User: My target is a CHC2 zinc finger domain-containing protein from Comamonadaceae: MKHISRKPAASSRTPSGYTGFSKRPSAKSSWVEIDPSVVFEDLLPDLAHGNNGFAWACCVFHDDNNPSLCVNVESGWYKCMSSNCGATGSNIVGFVSRLLGYEYAETRDYLEQHYG

The starting design is a 74-residue minibinder: DDEFLREIMKEIREYANELYDRLKEIFEEKGRSEDELYEAIFDALDELFEEALKNGGKFDFEAVVRKVLERYAQ

Modelled complex:
Amino acid sequence: MKHISRKPAASSRTPSGYTGFSKRPSAKSSWVEIDPSVVFEDLLPDLAHGNNGFAWACCVFHDDNNPSLCVNVESGWYKCMSSNCGATGSNIVGFVSRLLGYEYAETRDYLEQHYG
Amino acid sequence: DDEFLREIMKEIREYANELYDRLKEIFEEKGRSEDELYEAIFDALDELFEEALKNGGKFDFEAVVRKVLERYAQ
């Protein structure tokens, strides 16, 4: 009783190294721009807005009582100022992917469906 | 100390807007991307926070701006 599945030794458990979804980045023009402010306000209920899109909240990536998470609701940039956390990113897709534990492509589908 | 950290974040929040105003035109004149602008702003905020933690809530905003501009002058 042998493992017949050994004939084709193509065992690629991870994608072949493509970024984003695995095949096609040139269709980015079909991506609907999602307003990061809508998403941040939905996911960060204590968000306190400043000027030029900057806002702050208690970080959702670690537990503390300090409002150490700064976001920009126009760009999707974020950073937690706590040295024990340091969560950071440049776009809302990455933020939601990190927060919800979704894969990047699933996160894009989620965002387009719920905010698009 | 939650109160101390909260006061630092409140003060730093007010500087986020000034960083944007100070850096936006410089980065645009240098042909830098908007991503580079936001990266620089958030790096500066992080440095302000760290400096404030070390110095009892005090920081040198102009020194931080100068450091960031020097980093992106390359």
């Amino acid at each position: 009783m042998k493992h017949i599945s050994r004939k084709p030794a193509a065992s690629s458990r991870t994608p072949s190294g493509y970024t984003g979804f695995s095949k096609r980045p040139s269709a980015k023009s079909s991506w609907v721009e999602i307003d990061p402010s809508v998403v941040f306000e939905d996911l960060l209920p204590d968000l306190a807005h400043g000027n030029n899109g900057f806002a702050w909240a208690c970080c959702v990536f670690h537990d503390d009582n300090n409002p150490s998470l700064c976001v920009n609701v126009e760009s999707g940039w974020y950073k937690c100022m706590s040295s024990n956390c340091g969560a950071t990113g440049s776009n809302i897709v990455g933020f939601v992917s990190r927060l919800l534990g979704y894969e990047y492509a699933e996160t894009r589908d989620y965002l387009e469906q719920h905010y698009g | 100390d939650d109160e101390f950290l909260r006061e630092i974040m409140k003060e730093i929040r007010e500087y986020a807007n000034e960083l944007y105003d100070r850096l936006k035109e410089i980065f645009e004149e240098k042909g830098r991307s908007e991503d580079e602008l936001y990266e620089a702003i958030f790096d500066a905020l992080d440095e302000l926070f760290e400096e404030a933690l070390k110095n009892g809530g005090k920081f040198d905003f102009e020194a931080v701006v100068r450091k960031v501009l020097e980093r992106y002058a390359q």

How does it sit?

Advisor: Two helices lie against the target's strands and loops. Helix 1 runs from target P67 past W56 to N52. Helix 2 covers target F54, W77, K79 and M81, with binder F42 in the middle. All structures and binding changes here are computed, not measured.

User: With that as the template, what does D2→G + N17→S + E39→V do?

Advisor: D2 grazes target N65 and N66, N17 touches N51 and hydrogen-bonds to N52, and E39 rests on W77. The predicted loss is large, and no reliable pose emerges. Serine may fall short of the asparagines, though no edit is isolated.

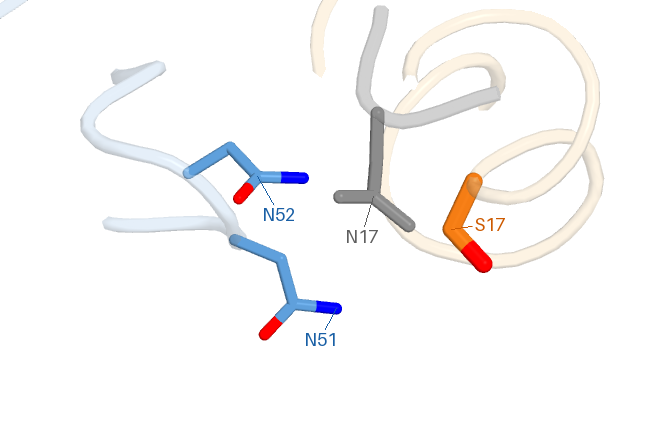
N17→S laid onto the template's pose near target N51 and N52, with the old side chain gray, the new orange and target residues blue. Here and below, any dashes link polar atoms that lie close in one sampled model; the text follows the consensus of the predictions, so the two can differ.

User: And L5→M + N17→L + D35→R?

Advisor: L5 brushes target N66, while N17 and D35 hydrogen-bond to target N52 and W77 respectively. Predicted binding is greatly reduced, with no dependable pose. Leucine's side chain cannot hydrogen-bond and arginine reverses a charge, so both polar links may suffer.

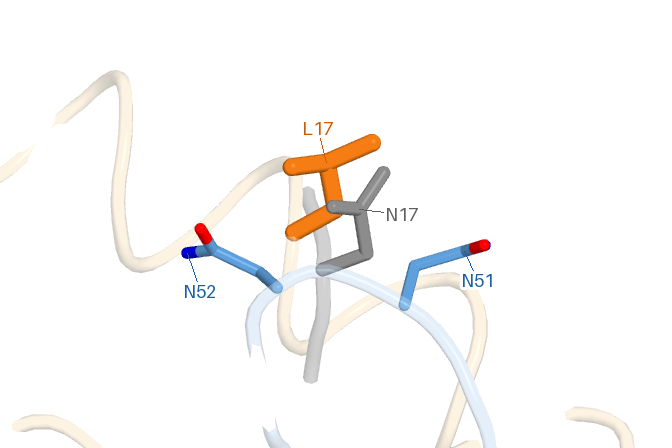
N17→L beside target N51 and N52.

User: What about F42→W + L45→W + E50→I?

Advisor: F42 nestles among target F54, C70 to N72 and W77 to K79. L45 touches target M81, and E50 skims S83. This design is predicted to bind far more weakly and has no clear placement. The tryptophans may overcrowd the interface.

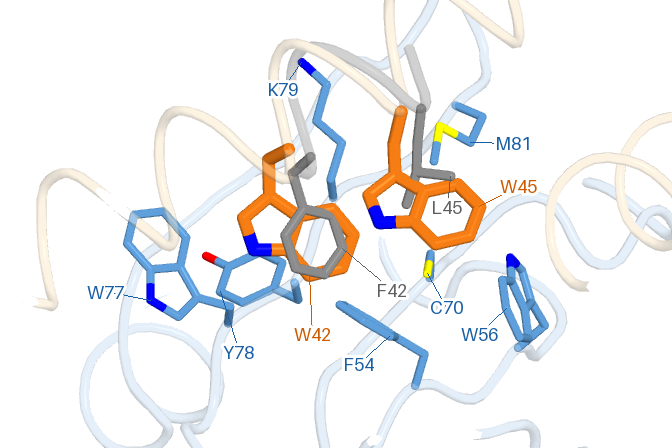
F42→W + L45→W among target F54, W56, W77 and M81.

User: R6→L + Y20→I + D21→S?

Advisor: R6 meets target P67, Y20 covers N52 and F54, and D21 hydrogen-bonds to N52. The result is a large predicted loss. I20 keeps its partners, but L6 loses steady contact and S21 loses the hydrogen bond. Binder M9 and A16 also lose packing, suggesting helix 1 loosens.

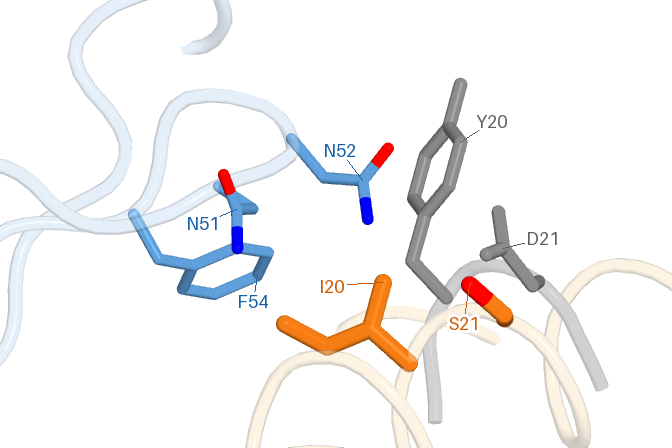
Y20→I + D21→S near target N51, N52 and F54.

User: How does L5→E + A16→L + N17→E fare?

Advisor: L5 grazes target N66, A16 touches F54, and N17 meets N51 and N52. Predicted binding is essentially unchanged, so the template stays. L16 additionally reaches target W56, E17 hydrogen-bonds to N51 instead of N52, and E5 remains peripheral. The edits may be neutral or cancel out.

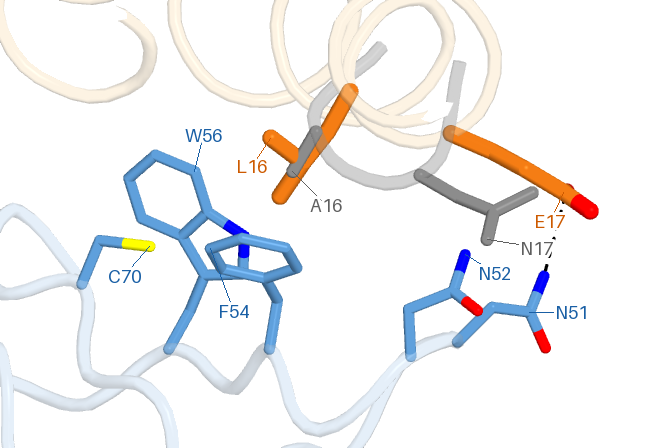
A16→L + N17→E near target N51, N52, F54 and W56.

User: And D2→Q + R6→M + Y20→E?

Advisor: D2 skims target N65 and N66, R6 rests on P67, and Y20 on N52 and F54. Predicted binding is sharply reduced, without a trustworthy pose. Glutamate is plausibly a poor replacement for a ring against target F54.

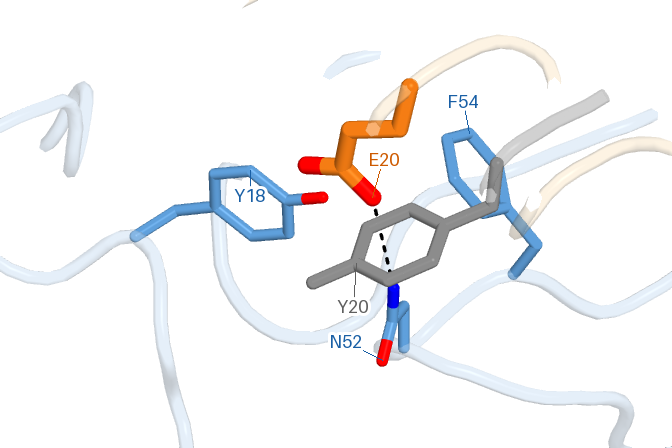
Y20→E near target Y18, N52 and F54.

User: What of L5→Y + Y38→Q + L45→F?

Advisor: L5 brushes target N66, Y38 spans F54, N72, S75 and W77, and L45 meets M81. The design is predicted to bind more weakly. Q38 hydrogen-bonds to target N72 and S75, and F45 adds F54, W56 and C70. However, binder positions 16 and 38 lose target F54, which may outweigh those additions.

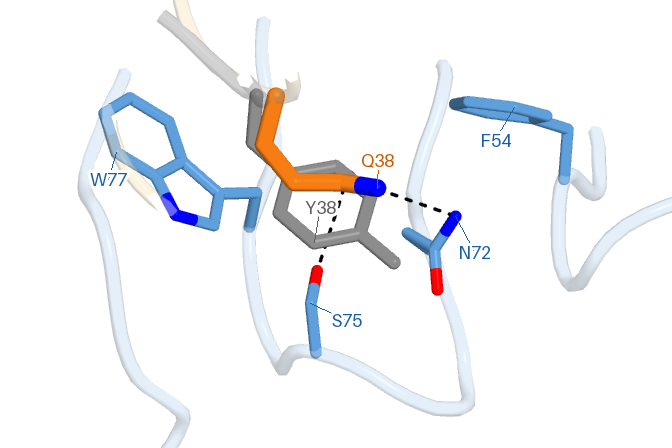
Y38→Q among target F54, N72, S75 and W77.

User: R13→K + Y20→F + F42→D?

Advisor: R13 lies on target W56, Y20 on N52 and F54, and F42 fills the central site. The predicted loss is large, leaving no credible pose. Burying aspartate's charge among hydrophobic side chains is the likeliest cause.

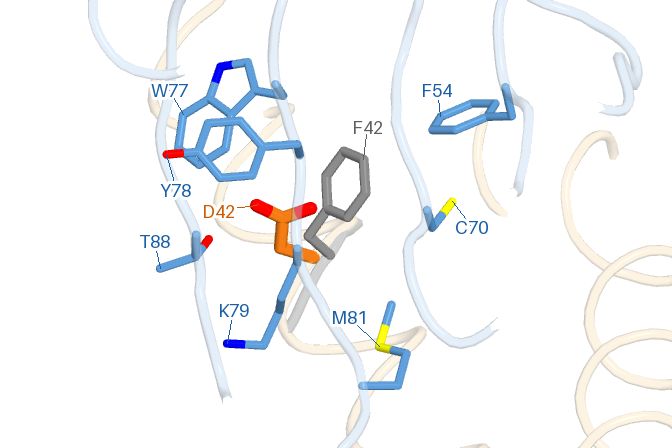
F42→D laid onto the template's pose among target F54, C70, W77 and K79.

User: What happens with D21→W + E39→H + I41→E?

Advisor: D21 hydrogen-bonds to target N52, E39 touches W77, and I41 touches F54. This design is predicted to bind much more weakly, and its placement is uncertain. Losing the hydrogen bond and putting charge against target F54 could both contribute.

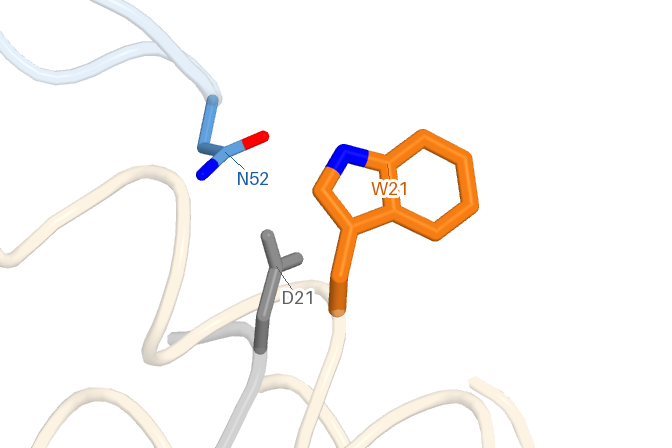
D21→W beside target N52.

User: And L5→I + E39→I + F49→P?

Advisor: L5 grazes target N66, E39 meets W77, and F49 leans on M81. Predicted binding is reduced. I5 settles against target N66 and I39 keeps W77, but P49 has no lasting contact. Proline removes the ring and probably disturbs helix 2.

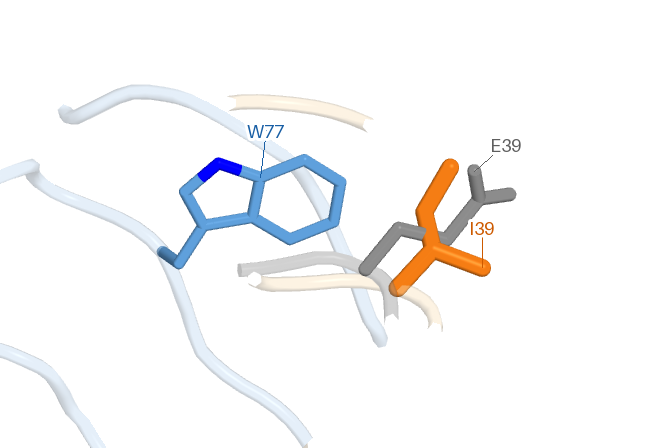
E39→I beside target W77.

User: How about A16→L + D46→E + F49→Y?

Advisor: A16 touches target F54, D46 touches K79, and F49 touches M81. Predicted binding is improved, and this becomes the template. L16 spans target F54 and W56, E46 forms a salt bridge with K79, and Y49 keeps M81. Binder N17 shifts its hydrogen bond to target N51. Glutamate's longer reach and leucine's added bulk may both help, although L16 also appeared in the neutral design.

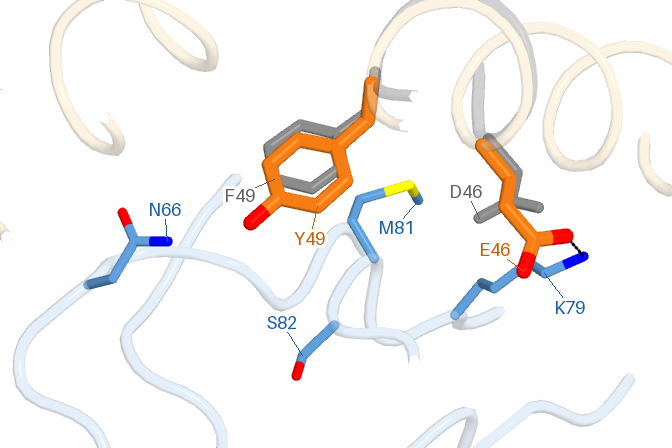
D46→E + F49→Y near target K79 and M81.

User: On this template, K24→V + E25→D + F42→Y?

Advisor: K24 and E25 make no consistent target contact, while F42 occupies the central site. The result is a predicted loss. Y42 hydrogen-bonds to the backbone of target W77 and trades V71 for M81, and binder D43 loses a salt bridge with target K79. The hydroxyl may shift helix 2, though the other edits could destabilize helix 1.

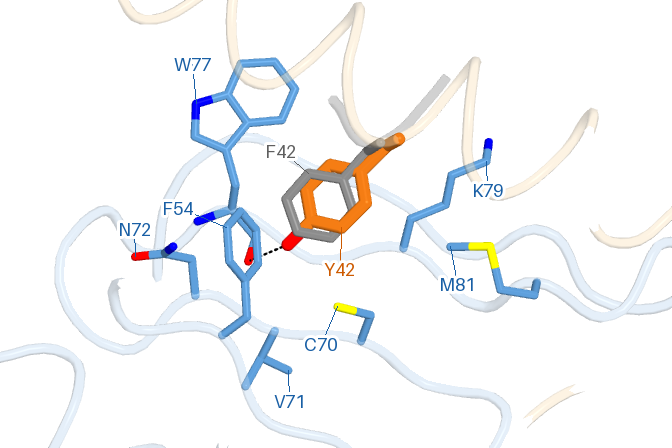
F42→Y among target F54, C70, V71, W77 and K79.

User: E39→L + F42→Y + Y49→F?

Advisor: E39 rests on target W77, F42 in the central site, and Y49 on target M81. The design is predicted to bind more weakly. L39 keeps target W77, Y42 again bonds to its backbone, and binder D43 again loses its salt bridge. Binder F49 only skims target M81, and binder M9 leaves it. The repeated pattern suggests tyrosine fits awkwardly in these surroundings.

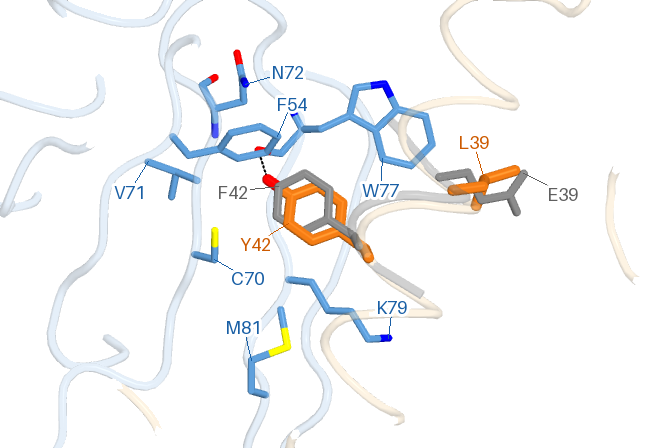
E39→L + F42→Y near target F54, W77, K79 and M81.

User: And L5→E + Y38→I + F42→Y?

Advisor: Here L5 lies against target N66, Y38 covers F54, N72, S75 and W77, and F42 sits centrally. This design is predicted to bind more tightly and becomes the template. I38 keeps only target F54 and W77, while Y42 hydrogen-bonds to the backbones of C70 and N72. E5 just brushes target N66, binder M9 gains contact with it, and binder R13 bonds to target P67's backbone. A smaller residue at 38 may make room for the hydroxyl, though no design isolates that pairing.

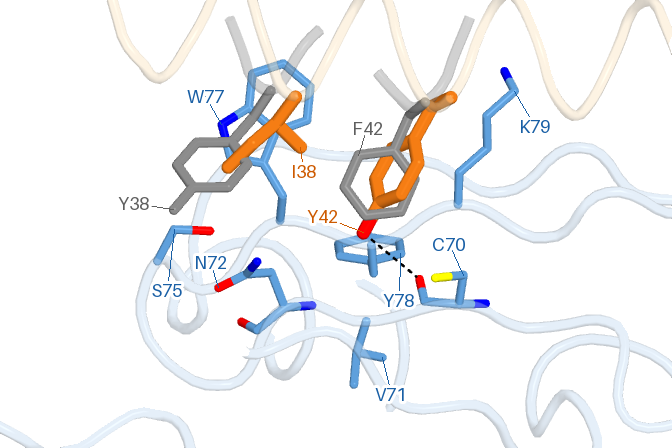
Y38→I + F42→Y near target C70, N72, S75 and W77.

User: From there, E5→D + I38→V + E46→P?

Advisor: E5 grazes target N66, I38 meets F54 and W77, and E46 pairs with K79. Predicted binding is greatly reduced, with no reliable pose. Proline cannot form the salt bridge and may kink helix 2, while valine offers less packing.

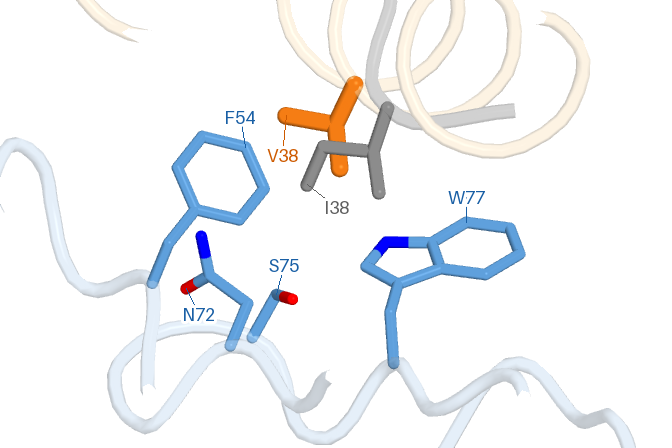
I38→V near target F54, N72, S75 and W77.

User: What about M9→N + R13→A + E46→Y?

Advisor: M9 touches target N66, S68 and M81, R13 holds W56 and P67, and E46 pairs with K79. The predicted loss is large, and the pose is unresolved. Removing helix 1 packing together with the charge pair probably costs too much.

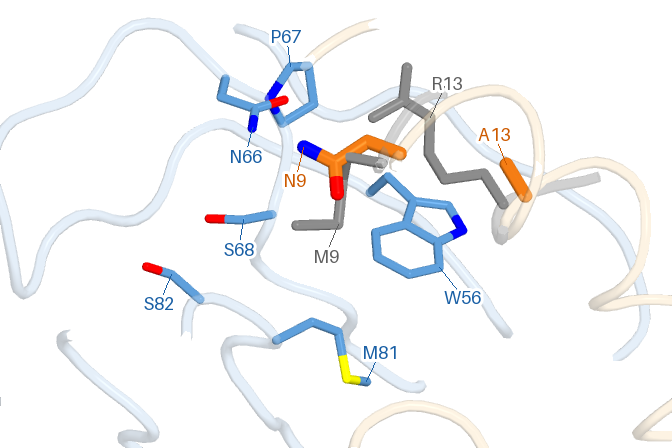
M9→N + R13→A laid onto the template's pose near target W56, N66, P67, S68 and M81.

User: Which design is best overall?

Advisor: The one carrying L5→E + A16→L + Y38→I + F42→Y + D46→E + F49→Y has a confidently modelled interface and is predicted to bind more tightly than the start: DDEFEREIMKEIREYLNELYDRLKEIFEEKGRSEDELIEAIYDALEELYEEALKNGGKFDFEAVVRKVLERYAQ

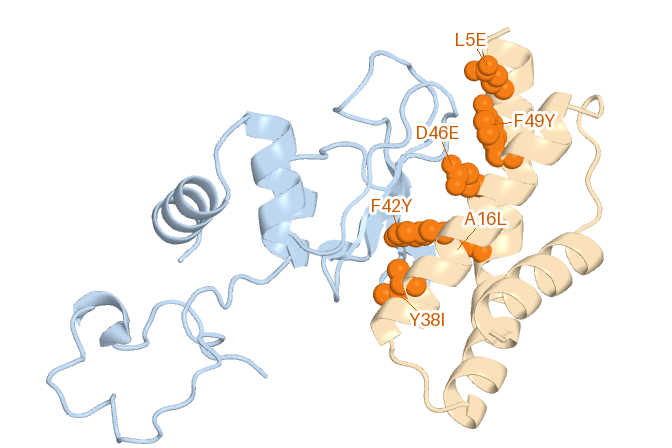
The final complex, with the target pale blue, the binder pale orange and side chains that differ from the start as orange spheres.

User: What does this target want from a binder?

Advisor: The predictions favor an aromatic ring at binder position 42: phenylalanine, or tyrosine when accompanied by the smaller I38. Around it, they favor hydrophobic cover, with binder L16, Y20, I38 and I41 on target F54, and binder M9, L45 and Y49 on target M81. Polar partners complete the interface: binder E46 with target K79, D35 with target W77, N17 with target N51, and R13 with target P67's backbone.

They disfavor acidic residues at binder positions 20, 41 and 42, paired tryptophans at 42 and 45, proline in helix 2, and stripping away polar partners. Because the edits come in groups, each preference remains an inference.